# Tuning a nanobody against a bacterial nucleotidyltransferase

The target, a bacterial nucleotidyltransferase: MRDTKERLQDMLEAIAAIERYSNRDRSTFEQDELLQVWFLYHLQIIGEAARALPKEVRALAPDIPWPKIIGMRNVLVHGYFAVDKDIVWEAVTRDIPTLKFALEGLLKKLEQLGYGG

The starting nanobody: EVQLVESGGGVVQPGGSLRLSCAASGFTFSDAYLYWYRQAAGIERELIASIMDGGGPAYVDSVKGRFTISRDNSENTMYLQMNSLRAEDTGLYYCAAFGRRRGRLEEYWGQGTLVTVSS

The site on the target was mostly helical. Leu34, Val37, Trp38, Tyr41 and His42 formed a largely hydrophobic patch, accompanied by charged residues including Glu6, Arg7, Asp10, Glu13, Arg20 and Glu33. The nanobody met this surface with its three CDR loops and part of its framework.

All structures and binding effects described here came from computation, with nothing measured experimentally. Each mutant was built on the current lead, the best design up to that point, and compared with it. Mutations always refer to the binder, and numbering runs sequentially along each chain rather than following an antibody scheme.

## CDR1 and CDR2 at the hydrophobic patch

Ala58Thr changed a CDR2 alanine that sat against the target's Glu33, Leu34 and Val37. Predicted binding by this mutant trailed far behind that of the starting design. No reliable bound arrangement emerged. Threonine's branched side chain may have been hard to accommodate in this particular background, though there were no contacts to confirm it.

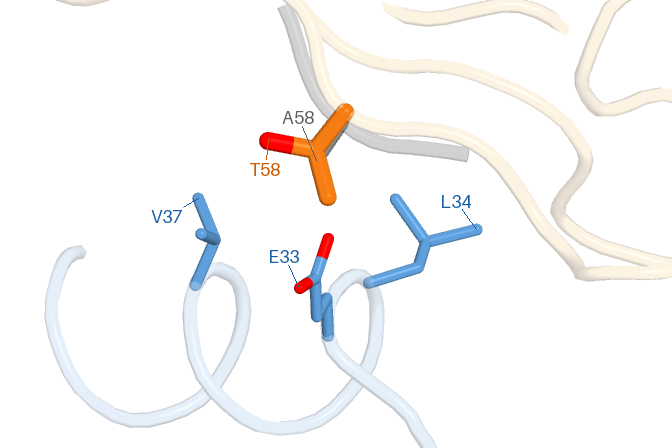
Ala58Thr beside target Glu33, Leu34 and Val37, with the old side chain gray, the new one orange and target residues blue. Dashes in these pictures mark polar contacts in a single prediction; the description keeps to bonds found in a majority of the models.

Tyr35Met+Tyr59Leu replaced a CDR1 tyrosine resting on target Trp38 and a CDR2 tyrosine that grazed target Glu33 and Leu34. The takeaway was that modelled binding deteriorated sharply. The nanobody could not be placed with confidence, and the loss could not be assigned to either mutation alone.

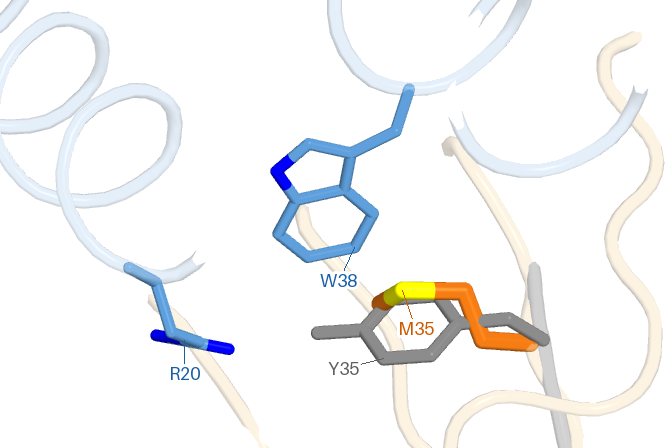
Tyr35Met near target Arg20 and Trp38, with the mutant laid onto the earlier design's pose.

## CDR1 and CDR3 across the site

In Tyr33Phe+Gly103Tyr, the original CDR1 tyrosine lay against target Trp38 and Tyr41, while the CDR3 glycine made a backbone hydrogen bond to target Arg7. With this pair, engagement was expected to be enhanced, and the mutant became the current lead.

Phe33 kept the aromatic contacts and also reached target Val37 and His42. Tyr103 retained the backbone bond, and binder Arg104 gained contact with target Gln9. Losing a hydroxyl may have let ring 33 settle into the hydrophobic patch, but either mutation could have contributed.

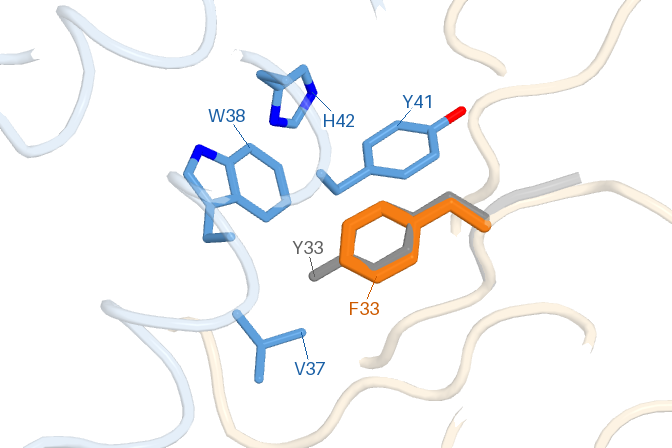
Tyr33Phe among target Val37, Trp38, Tyr41 and His42.

Tyr35Asn+Arg100Met removed the tyrosine on target Trp38 and a CDR3 arginine that formed a salt bridge with target Asp10, close to the like charge of target Arg7. For predicted binding, the pair was beneficial, and both mutations were carried forward.

Asn35 only brushed Trp38, Met100 found no steady partner, and the binder's framework Tyr37 lost its hydrogen bond to target Tyr21. Apart from possible relief of charge repulsion, the contacts did not explain the gain.

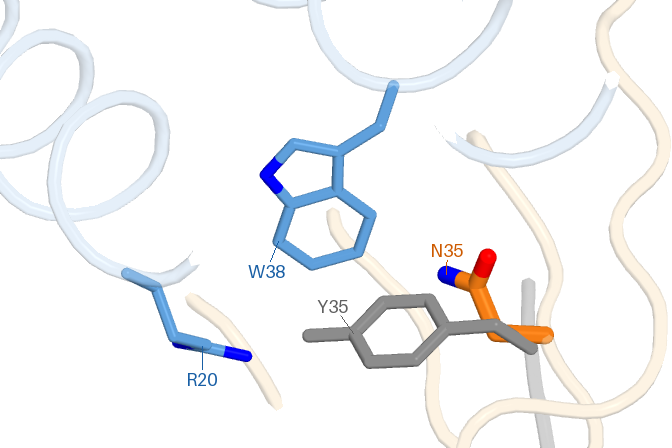
Tyr35Asn near target Arg20 and Trp38.

## CDR2 and CDR3 on either side of the patch

Ser50Tyr+Tyr103Phe enlarged a CDR2 serine that lightly touched target Leu34 and removed the hydroxyl from the residue whose backbone bonded to target Arg7. Computed binding fell far short of the current lead's, with no convincing complex. A bulky ring at position 50 could have crowded the interface, although that mutation was not tested alone.

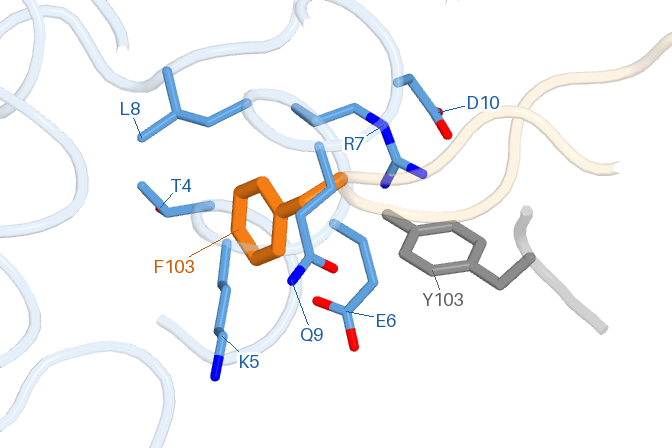
Tyr103Phe laid onto the earlier design's pose, near target Glu6, Arg7, Gln9 and Asp10.

Ala58Thr+Tyr103Gly revisited the alanine against target Glu33, Leu34 and Val37, along with the tyrosine bonded to target Arg7. Here predicted binding held steady, and the current lead stayed.

Thr58 touched the same residues as alanine had, and Gly103 kept the backbone bond, which needs no side chain. Threonine could therefore fit at position 58, and its earlier cost apparently depended on the surrounding sequence.

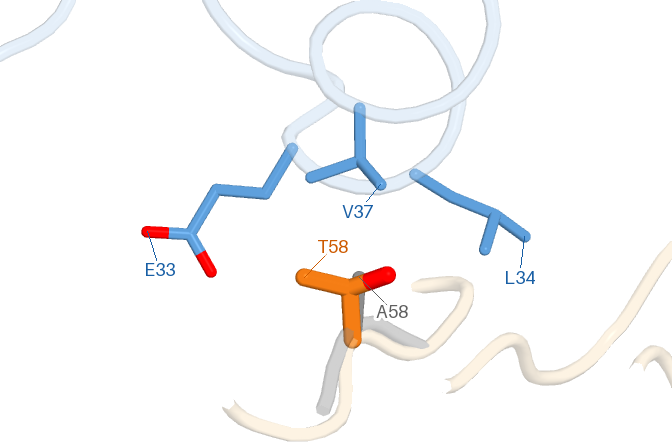
Ala58Thr against target Glu33, Leu34 and Val37.

Met100Arg put arginine back in place of a methionine with no lasting target contact. The binder's engagement was predicted to be enhanced, making this the current lead.

Arg100 again bridged to target Asp10, an attraction that probably outweighed repulsion from target Arg7. Binder Tyr103 also gained contact with target Glu6, while Phe33 lost contact with target His42. This design differed from the Tyr33Phe+Gly103Tyr mutant only by Tyr35Asn, which showed that the asparagine was favorable in its own right.

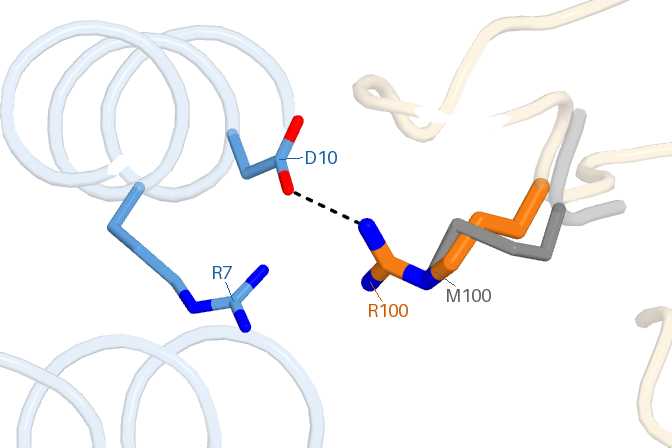
Met100Arg beside target Arg7 and Asp10.

## The aromatic patch and the acidic stretch

Phe33Tyr+Arg104His altered the ring on target Val37, Trp38 and Tyr41, plus an arginine that lay along target Glu6 and Gln9 and formed salt bridges with Asp10 and Glu13. For modelled binding, the pair was harmful.

Tyr33 kept the ring's contacts and added target His42, but His104 only grazed target Glu13. Binder Leu105 lost its backbone bond to target Asp10, and Ala58 lost touch with target Val37. Histidine is shorter than arginine and mostly neutral, so the missing salt bridges were a plausible cause, though the added hydroxyl may also have mattered.

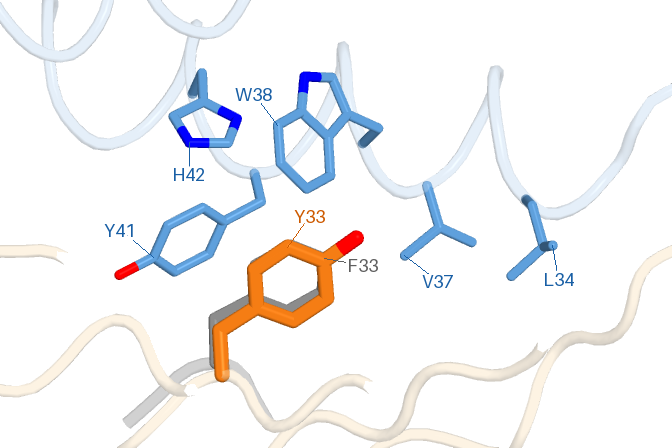
Phe33Tyr among target Leu34, Val37, Trp38, Tyr41 and His42.

Phe33Ala+Arg100Asp changed the same ring and the arginine paired with target Asp10. Predicted binding lagged far behind the current lead's, and no dependable pose was found. Alanine would leave much of the patch uncovered, and aspartate would face a like charge at Asp10, so either could have been responsible.

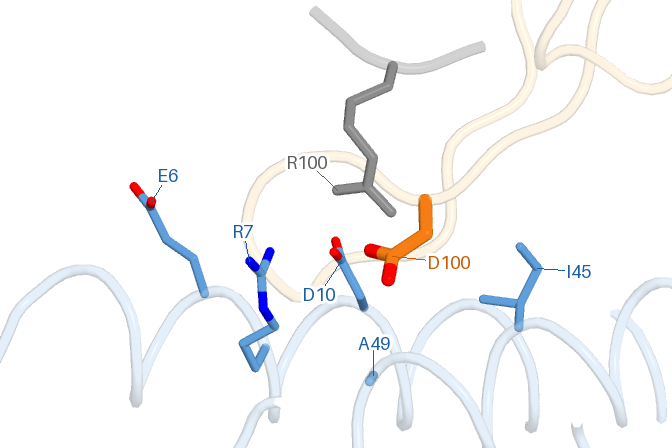
Arg100Asp laid onto the earlier design's pose, near target Glu6, Arg7, Asp10 and Ile45.

Asn35Tyr+Gly56Pro replaced the asparagine at the edge of target Trp38 and a CDR2 glycine that skimmed Phe81 in a target loop. The computed result was a steep deterioration in binding.

Tyr35 rested on Trp38 again and Pro56 met target Tyr80. However, binder Met52 lost contact with target Val37, and binder Tyr59 lost its backbone hydrogen bond to target Glu33. Rigid proline may have distorted CDR2, compounding the reversal of a favorable mutation at position 35.

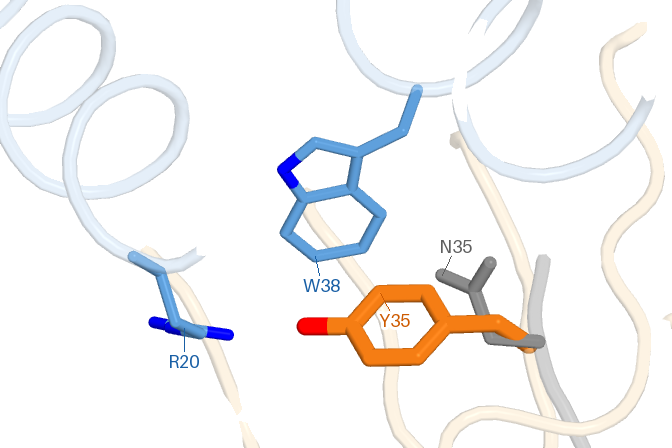
Asn35Tyr near target Arg20 and Trp38.

## Binder position 33

Phe33Met put a flexible chain in place of the ring on target Val37, Trp38 and Tyr41. Engagement was expected to be severely impaired.

Met33 nevertheless reached the same residues. It formed a backbone hydrogen bond to target Tyr41, as did binder Asp31 and Phe98, while binder Leu105 gained packing against target Asp10. Binder Arg104 lost its salt bridge to target Glu13. These contacts hardly explained so large a drop, but a flat, rigid ring may have matched the patch better.

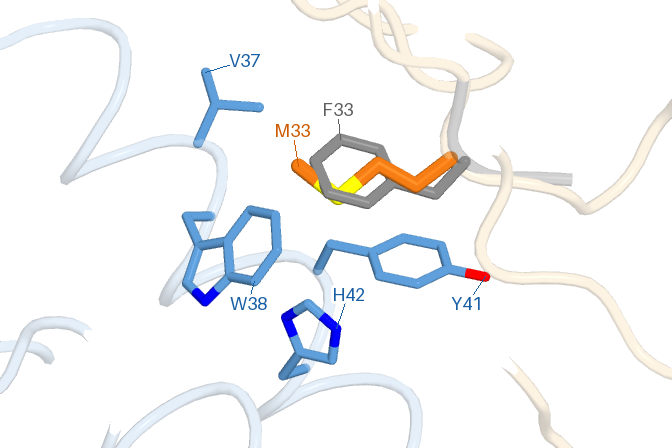
Phe33Met among target Val37, Trp38, Tyr41 and His42.

Phe33Glu exchanged that same ring for an acidic side chain. This was very harmful to predicted binding, and the model gave no trustworthy complex. Burying a carboxylate against valine and aromatic rings would probably cost it its surrounding water with little in return.

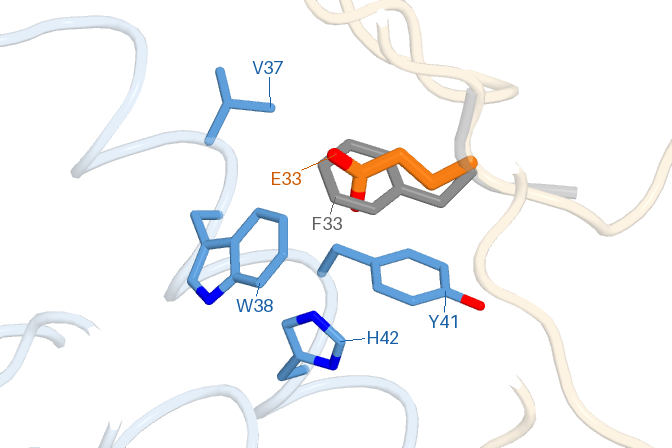
Phe33Glu laid onto the earlier design's pose, among target Val37, Trp38, Tyr41 and His42.

## The rim and center of the interface

Met52Pro+Tyr103Gly changed a CDR2 methionine touching target Val37 and Tyr41, and the CDR3 tyrosine that now leaned on target Arg2 and Glu6. Modelled binding resembled that of the current lead, which was retained.

Pro52 kept only Val37, Gly103 made a backbone bond to target Arg7, and the binder's framework Leu47 gained contact with target Tyr21. The gains may have offset the lost packing.

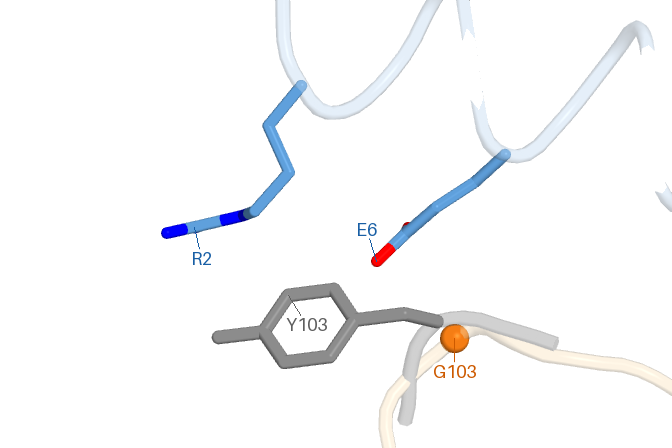
Tyr103Gly beside target Arg2 and Glu6.

Phe33Ile+Phe98Met replaced both the CDR1 ring on the hydrophobic patch and a CDR3 ring set against target Ala17, Trp38, Tyr41 and His42. Predicted binding deteriorated greatly, leaving no well-defined pose. Both replacements were hydrophobic, which suggested that aromatic shape mattered at one or both positions.

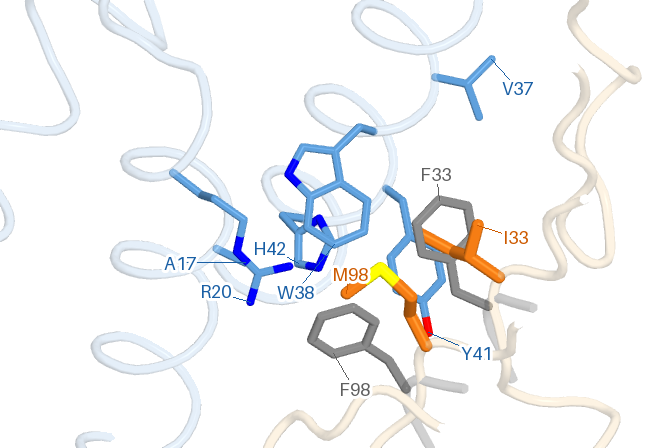
Phe33Ile+Phe98Met among target Ala17, Arg20, Val37, Trp38, Tyr41 and His42.

Phe33Pro+Ser50Leu changed the CDR1 ring together with the serine that lightly touched target Leu34 and Val37. With these mutations, computed engagement was heavily impaired, and the nanobody's placement was uncertain. Proline removed the aromatic surface and could have bent CDR1, while leucine may have been too large for position 50.

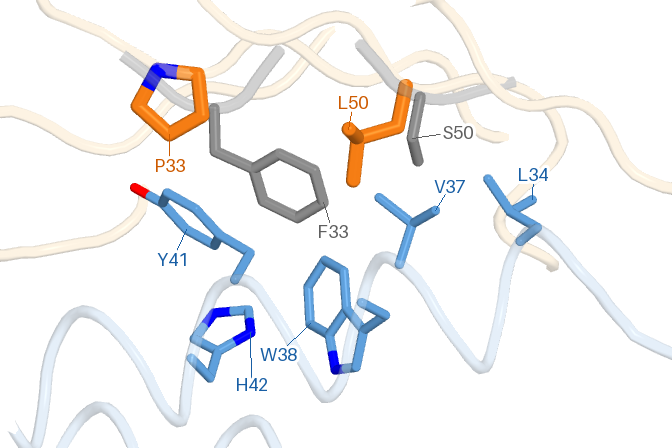
Phe33Pro+Ser50Leu among target Leu34, Val37, Trp38, Tyr41 and His42.

Gly56Asp added a charge where CDR2 skimmed target Phe81. For predicted binding, it was inconsequential, and the current lead stayed. Asp56 made no persistent target contact, although binder Met52 lost touch with target Val37. The carboxylate probably remained in solvent, where it cost little.

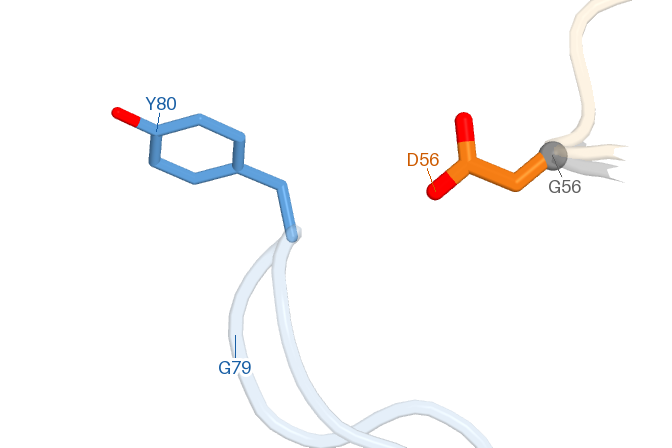
Gly56Asp near target Gly79 and Tyr80.

## The whole interface

The best design overall was the lead established by Met100Arg. It differed from the start by Tyr33Phe+Tyr35Asn+Gly103Tyr, had a confidently modelled interface and was predicted to bind far better.

Its sequence: EVQLVESGGGVVQPGGSLRLSCAASGFTFSDAFLNWYRQAAGIERELIASIMDGGGPAYVDSVKGRFTISRDNSENTMYLQMNSLRAEDTGLYYCAAFGRRRYRLEEYWGQGTLVTVSS

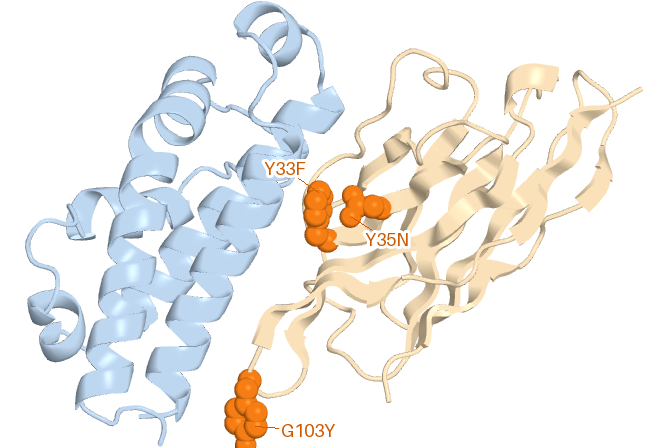
The whole final complex, with the target pale blue, the binder pale orange and side chains that differ from the start as orange spheres.

The predictions favored an aromatic center, with binder Phe33 and Phe98 covering target Trp38 and Tyr41. The evidence was strongest at position 33, where methionine and glutamate each did much worse alone, while Phe98 was changed only in a pair. Nearby, position 35 did better as a small, polar asparagine than as tyrosine, despite touching less.

They also favored positive CDR3 side chains facing the target's acids: Arg100 at Asp10 and, less directly supported, Arg104 at Asp10 and Glu13. Binder Tyr37 and Glu107 held target Arg20, binder Lys64 paired with target Glu33, and binder Leu47 and Leu105 added packing, though none of these was varied.

Binder positions 52, 56, 58 and 103 accepted some changes, depending on the residue and background. The predictions argued against giving up the ring at 33 and, from paired mutations only, against bulk at 50, acid at 100 or a shorter, neutral side chain at 104.